Client: A tryptophan on one of the target's strands catches my eye in this site. The target is bile acid 7-alpha dehydratase from Spongiibacteraceae, and the binder is a 63-residue minibinder.

Target sequence: MTASLNALLAIETIKKLKYTYLRAVDTHDWELLTTTLSEDCSARYDDGKYSFDNRDQLINGLKGHMDSPQVITMHNCHHPEIEFIDESTATGKWYLQDLVFNKDQNWMLFGTAIYTDQYRLDDGIWRICHTEYQRIMETINAPIPATLSFTYSMFDHQ

Starting binder: MKIKDLTPEDIEALARRVLKKSGNDDPELLEFLVKALGRLKANGIDAEADPERSVDEIFPRIF

Folding the sequences together gives this model.
């Protein structure tokens, strides 16, 4: 009974952890993003085309591509399948829908993917210790269509 | 051959290979790819100038 309740509470904590990660990315909140990742967090994207061995590398990689008021994203993750390996480690699979508008480089993307994450409980805090995704599909408009206008961005005053 | 070492003729040829691989023959997309590769070359990008790697350099999708 108590072990089952702890697992359910951990699942909800892990969900919130992932939502915080995605919001941090989309709002360019790199301090918040740092809090979601273990120091040794690794990442592997698209069959290893982009790989990072620790949190600092991952943050720097994301910042190098996204830390601009002209990069606007939305990541929506859904219906996670979260499974425990033991009391302090878990895995999660998530469906992703993402939108990327890169106004600096003049392209936009709509895609879908599956995240396969690993989570670890360190000193009472769940963090992402590995994140990777494989694309199901992606579509790109390049250039951004001339008839598409941004009427608002949260980054307009940066 | 690296992107930084491409001649203008190499850039156009690579752009057409990327376009062909996508199944798209839109001249607006071709013009975009030529410009994008030109910027990568000018910035000294030391990545392989093959269609798959060039797409990743043109559209950095790290998330």
């Amino acid at each position: 009974m108590t072990a089952s309740l702890n697992a359910l509470l951990a699942i909800e904590t892990i969900k919130k952890l992932k939502y915080t990660y995605l919001r941090a990315v989309d709002t360019h909140d790199w301090e918040l993003l740092t809090t979601t990742l273990s120091e040794d967090c690794s990442a592997r994207y698209d069959d290893g085309k982009y790989s990072f061995d620790n949190r600092d590398q991952l943050i720097n990689g994301l910042k190098g591509h996204m830390d601009s008021p002209q990069v606007i994203t939305m990541h929506n993750c859904h219906h996670p399948e979260i499974e425990f390996i033991d009391e302090s480690t878990a895995t999660g699979k998530w469906y992703l829908q993402d939108l990327v508008f890169n106004k600096d480089q003049n392209w936009m993307l709509f895609g879908t993917a599956i995240y396969t994450d690993q989570y670890r409980l360190d000193d009472g805090i769940w963090r992402i210790c590995h994140t990777e995704y494989q694309r199901i599909m992606e579509t790109i408009n390049a250039p951004i269509p001339a008839t598409l206008s941004f009427t608002y961005s949260m980054f307009d005053h940066q | 051959m690296k992107i930084k070492d491409l001649t203008p003729e190499d850039i156009e040829a690579l752009a057409r290979r990327v376009l062909k691989k996508s199944g798209n023959d839109d001249p607006e997309l071709l013009e975009f790819l030529v410009k994008a590769l030109g910027r990568l070359k000018a910035n000294g990008i030391d990545a392989e100038a093959d269609p798959e790697r060039s797409v990743d350099e043109i559209f950095p999708r790290i998330f």

How does the binder meet that tryptophan?

Consultant: Every structure and outcome here is computed by a model that predicts structures, and none rests on a binding measurement. The tryptophan is target W107, and binder F32, F59 and P60 all lie against it. The binder's second helix sits beside target A142 and P143, while its C-terminal loop reaches toward target Y50, H65 and V100. Salt bridges join binder D56 to target K49 and binder R61 to target E138. Each step is compared with the baseline, meaning the best design so far.

Client: The first step is F63Y, at the binder's C-terminus. What does it do?

Consultant: F63 rests against target M66, T73, H75 and V100, with a backbone hydrogen bond to Y45. With tyrosine the modelled interface deteriorates, so the starting design remains the baseline. The variant has no reliable placement on the target. A hydroxyl may be costly to bury among largely nonpolar neighbours.

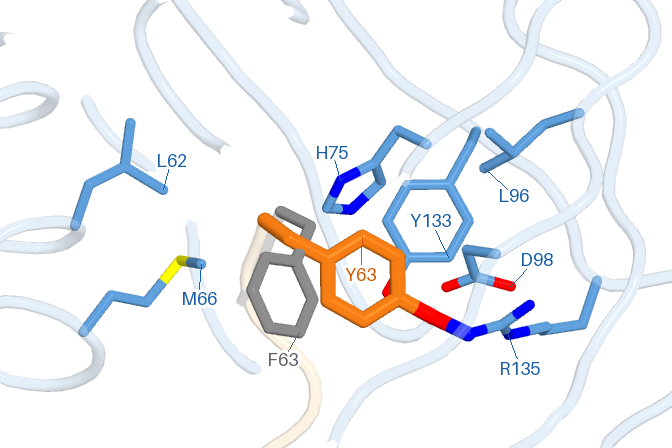
Binder mutation F63Y, with the old side chain in gray, the new one in orange and target residues including M66, H75 and D98 in blue. Each close-up shows one of several predicted models, with close polar atoms joined by dashes; some don't hold up in repeat predictions, and the text doesn't count them.

Client: What about S22M, in the first helix?

Consultant: S22 has no consistent contact with the target. The modelled interaction gets weaker, and serine stays. The binder's position becomes uncertain, leaving no contacts to explain the result.

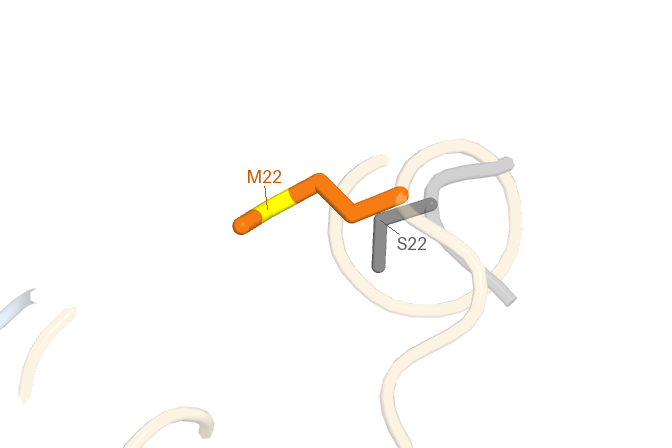
S22M overlaid on the baseline pose, with no target residue near enough to draw.

Client: How does V55M, in the third helix, fare?

Consultant: V55 also lacks a regular partner on the target. Here the modelled interface improves greatly, and M55 enters the baseline. The methionine makes no lasting target contact either, but binder I62 now touches target L62. The longer side chain may adjust packing within the binder and so help seat the terminal loop.

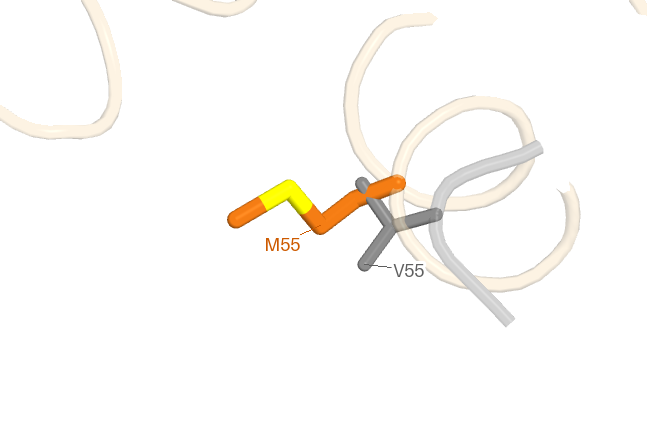
V55M, with no target residue within drawing range.

Client: And L19A, back in the first helix?

Consultant: L19 does not steadily engage the target. Alanine makes the modelled interaction stronger, so the baseline now carries both A19 and M55. A19 is likewise without a target partner, while binder R61 gains packing against target Y50. I would infer another indirect effect, perhaps from the helices settling differently around a smaller side chain.

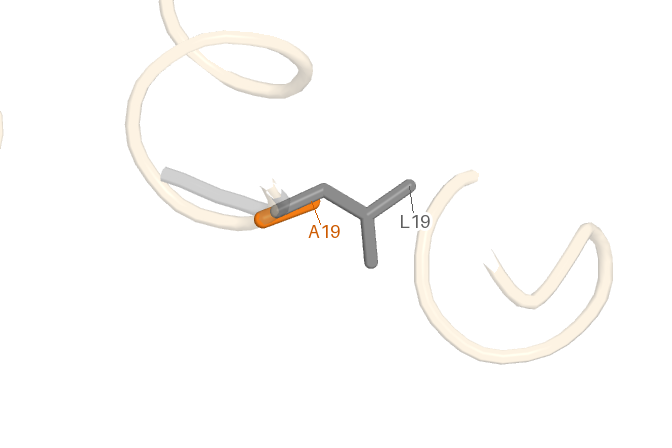
L19A, with no target residue close enough to appear.

Client: What happens with F59Y in the terminal loop?

Consultant: F59 lies on a hydrophobic patch formed by target W107, I140 and A142. The modelled interface deteriorates sharply, and the mutation is dropped. No dependable bound arrangement emerges. Since tyrosine adds only a hydroxyl, the ring's tip may have little room or no suitable polar partner.

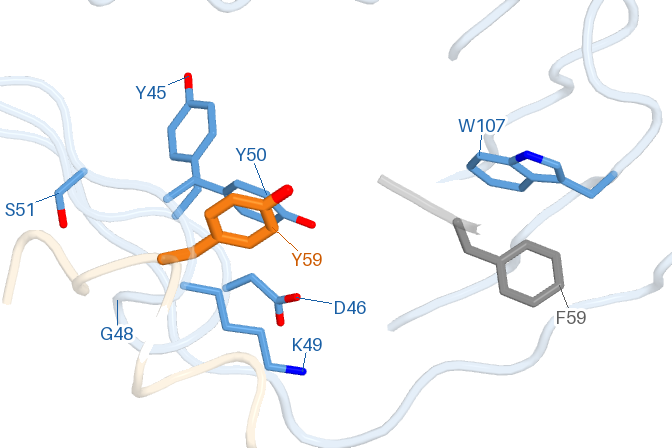
F59Y overlaid on the baseline pose, near target Y45, D46, K49, Y50 and W107.

Client: How does an aromatic ring do at position 62, with I62Y?

Consultant: I62 nestles among target Y45, Y50, F52, L62 and H65. The modelled interaction gets weaker, so isoleucine is retained. Tyrosine keeps those neighbours, touches target G61 and hydrogen bonds to its backbone, and forms a backbone hydrogen bond with H65. Binder F63 also gains contacts with target H75 and Y115. However, binder R61 loses the salt bridge it has in the baseline with target D46, along with its backbone hydrogen bond and packing with Y50. The larger ring seems to gain its contacts at its neighbour's expense.

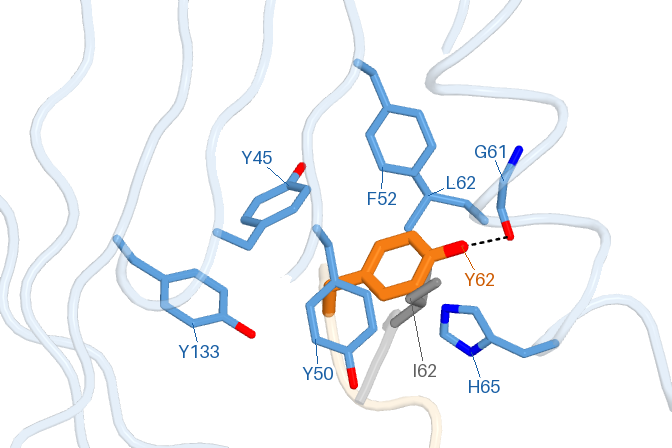
I62Y among target Y45, Y50, F52, G61, L62 and H65.

Client: Returning to position 59, what does F59W do?

Consultant: It replaces the same phenyl ring on target W107, I140 and A142. The result is a much weaker modelled interaction, and F59 stays. The prediction cannot place this variant with confidence. Tyrosine and tryptophan both add bulk and a polar group, which suggests a space closely matched to phenylalanine.

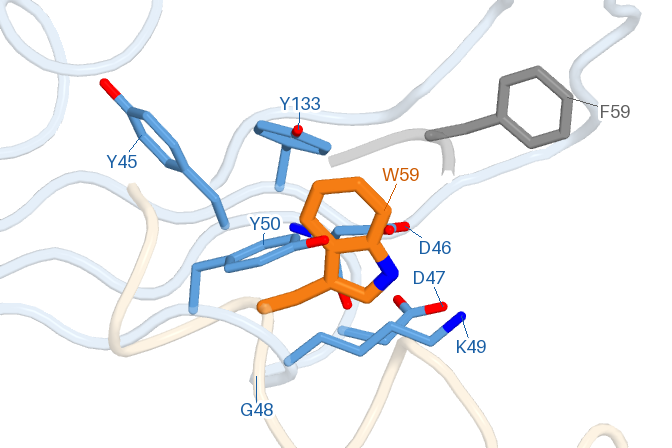
F59W superimposed on the baseline pose, beside target Y45, D46, K49, Y50 and Y133.

Client: What about a smaller residue at 62, with I62T?

Consultant: Isoleucine there contacts target L62 and the rings of Y45, Y50, F52 and H65. With threonine the modelled interface deteriorates severely, and the baseline holds. The binder shifts, T62 finds no stable contact, and binder R61 again loses its salt bridge to target D46 and its backbone hydrogen bond to Y50. Threonine is branched like isoleucine, but is probably too small and polar for this aromatic cluster.

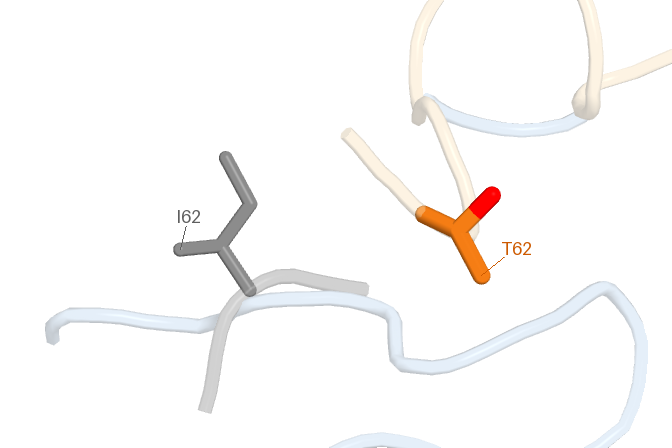
I62T with the baseline binder laid onto the variant's pose and no target residue near enough to draw.

Client: I58V removes a single carbon in the third helix. Does that register?

Consultant: I58 only grazes target Q105 and W107. The modelled interaction gets far weaker, so I58 is kept. The valine variant has no trustworthy pose, and such light contacts hardly explain the loss. Isoleucine may brace the binder where the helix gives way to the loop.

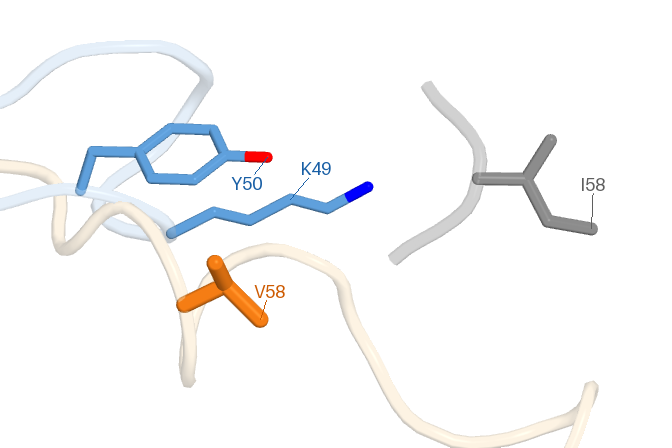
I58V overlaid on the baseline pose, with target K49 and Y50.

Client: How does F32L, in the second helix, turn out?

Consultant: F32 covers target N106, W107, A142 and P143. Leucine brings a large deterioration in the modelled interface and is not carried forward. Where the binder sits is no longer clear. Leucine is hydrophobic too, but presumably cannot replace a broad, flat ring against tryptophan and proline.

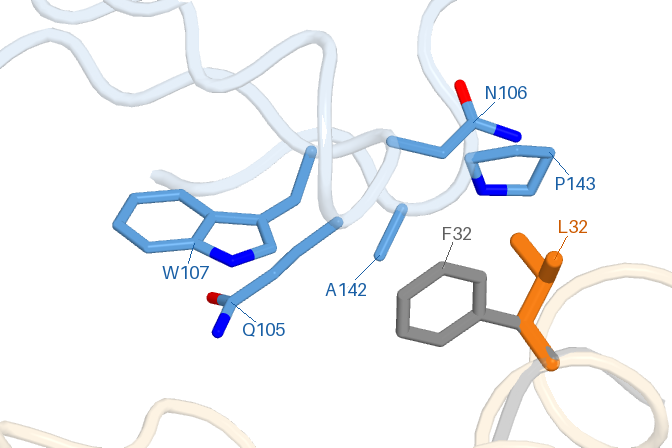
F32L set on the baseline pose, beside target Q105, N106, W107, A142 and P143.

Client: And P60L, within the terminal loop?

Consultant: In the baseline, P60 leans on target H65. The modelled interaction becomes much weaker, and proline stays. No convincing complex is predicted. Proline restricts the backbone, so it may hold the loop in a shape that presents the side chains on either side.

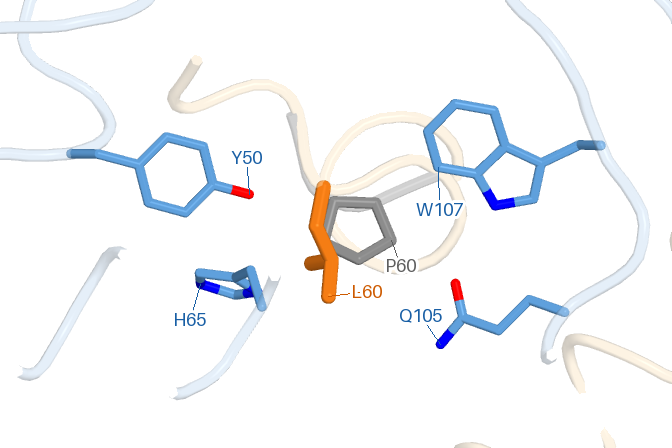
P60L with target Y50, H65, Q105 and W107.

Client: What does a polar side chain do at 32, with F32Q?

Consultant: Again the mutation removes the ring lying across target N106, W107, A142 and P143. The modelled interface deteriorates steeply, leaving the baseline unchanged. This variant also lacks a reliable placement. With both a greasy and a polar replacement faring poorly, the aromatic shape looks important.

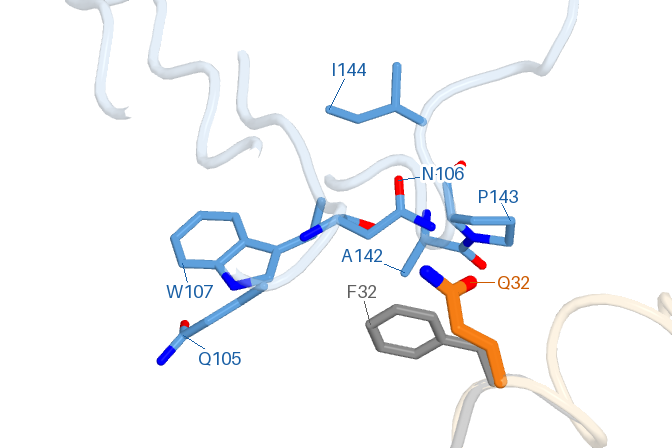
F32Q overlaid on the baseline pose, near target N106, W107, A142, P143 and I144.

Client: F63Y comes up again, now alongside A19 and M55. What is the outcome?

Consultant: In this baseline F63 touches target M66, V100 and L109. Tyrosine makes the modelled interaction weaker and is set aside. This time there is a pose to read: Y63 keeps M66 and V100 but loses L109. Binder I62 trades target L62 for G61, and binder R61 no longer packs against target Y50. Accommodating the hydroxyl seems to disturb the loop's fit.

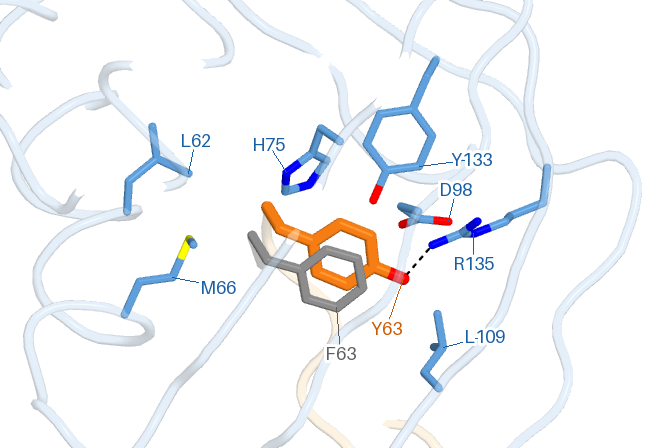
F63Y among target L62, M66, H75, D98 and L109.

Client: And S22M on this same baseline?

Consultant: S22 still has no steady partner on the target. Now the modelled interface improves, and M22 joins the baseline. The methionine reaches target I140, plausibly extending the hydrophobic patch that binder F59 occupies. Since this mutation ranks lower in the starting design, its value depends on context. A19, M55 or both may give it the room or alignment it needs, but these steps do not separate them.

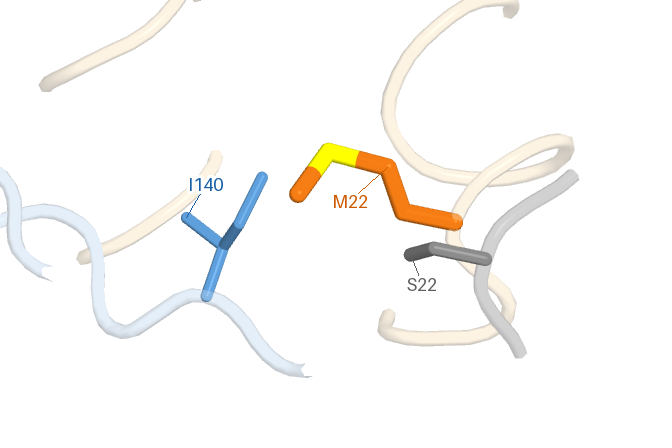
S22M beside target I140.

Client: What does F63W do?

Consultant: F63 currently sits against target M66, V100 and L109, with a backbone hydrogen bond to H75. The modelled interaction gets weaker, so phenylalanine remains. Tryptophan contacts target H75, D98, V100, L109 and Y133, hydrogen bonds to D98, and makes backbone hydrogen bonds to Y21 and Y115. Binder F59 also gains a backbone hydrogen bond to target Y50. Against that, the M66 contact and the H75 hydrogen bond disappear. The contacts alone do not explain the ranking, though, as with tyrosine, a larger and more polar ring may be costly to bury here.

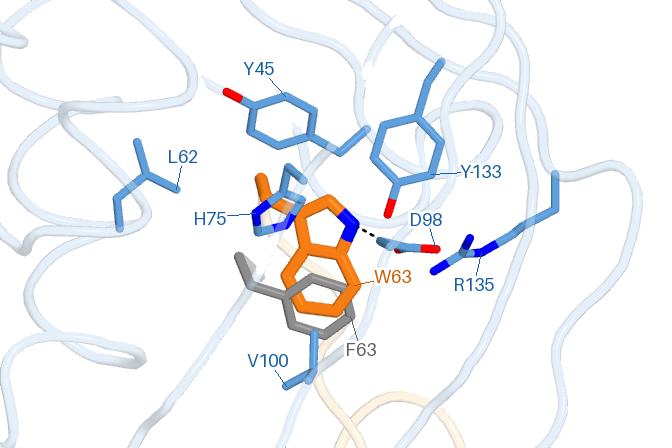
F63W surrounded by target H75, D98, V100, Y133 and R135.

Client: How about P60N?

Consultant: This replaces the proline resting on target H65. The modelled interface deteriorates greatly, and P60 is kept. The binder's placement is again unresolved. Asparagine often suits turns, but like leucine it lacks proline's ring, which fits the idea that this loop needs the constraint.

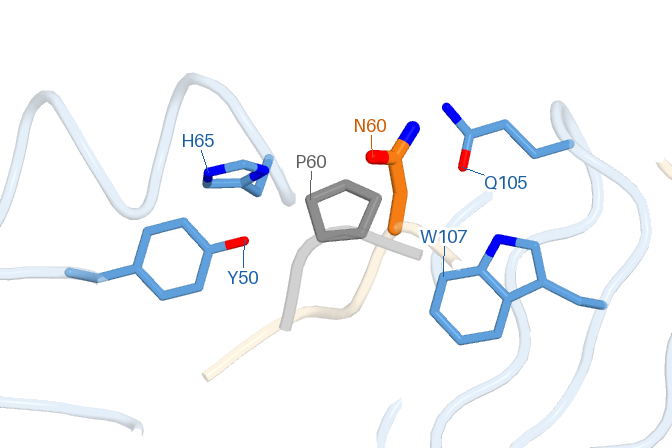
P60N with target Y50, H65, Q105 and W107.

Client: Which design ranks highest overall?

Consultant: The one carrying L19A, S22M and V55M. Its modelled interaction is far stronger than that of the start, and its interface is predicted with confidence.

Its sequence is: MKIKDLTPEDIEALARRVAKKMGNDDPELLEFLVKALGRLKANGIDAEADPERSMDEIFPRIF

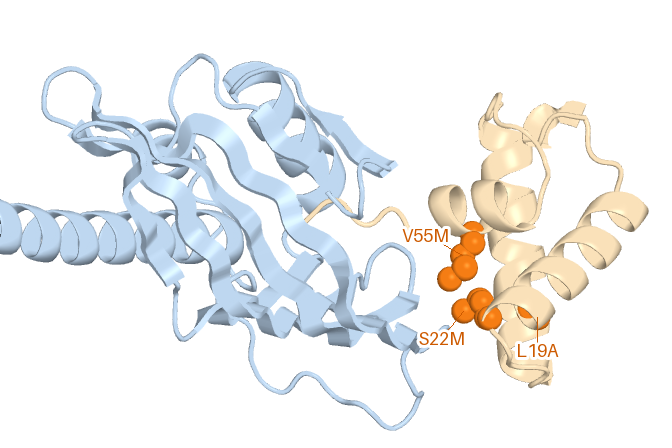
The whole final complex, with the target in pale blue, the binder in pale orange and the side chains changed by L19A, S22M and V55M as orange spheres.

Client: So what does this target want from a binder?

Consultant: The predictions favor phenylalanines at binder positions 32 and 59, against the surface around target W107 and A142. In the terminal loop they favor proline at 60, the medium-sized hydrophobic isoleucine at 62 against target Y50, F52, L62 and H65, and phenylalanine at 63 against target M66, V100 and L109. The best design also pairs binder D56 with target K49, and binder R61 with target D46 and E138, although no step varies those charges.

Behind the contact surface, the predictions prefer a small alanine at binder position 19, methionine at 55 and isoleucine at 58. In that setting, methionine at 22 adds a useful contact with target I140. They disfavor enlarging the rings at 59 and 63, removing the ring at 32, replacing the proline, shortening I58, and making position 62 either bulky or small and polar. Extra contacts are a poor guide by themselves, especially when they come at the cost of those the loop already makes.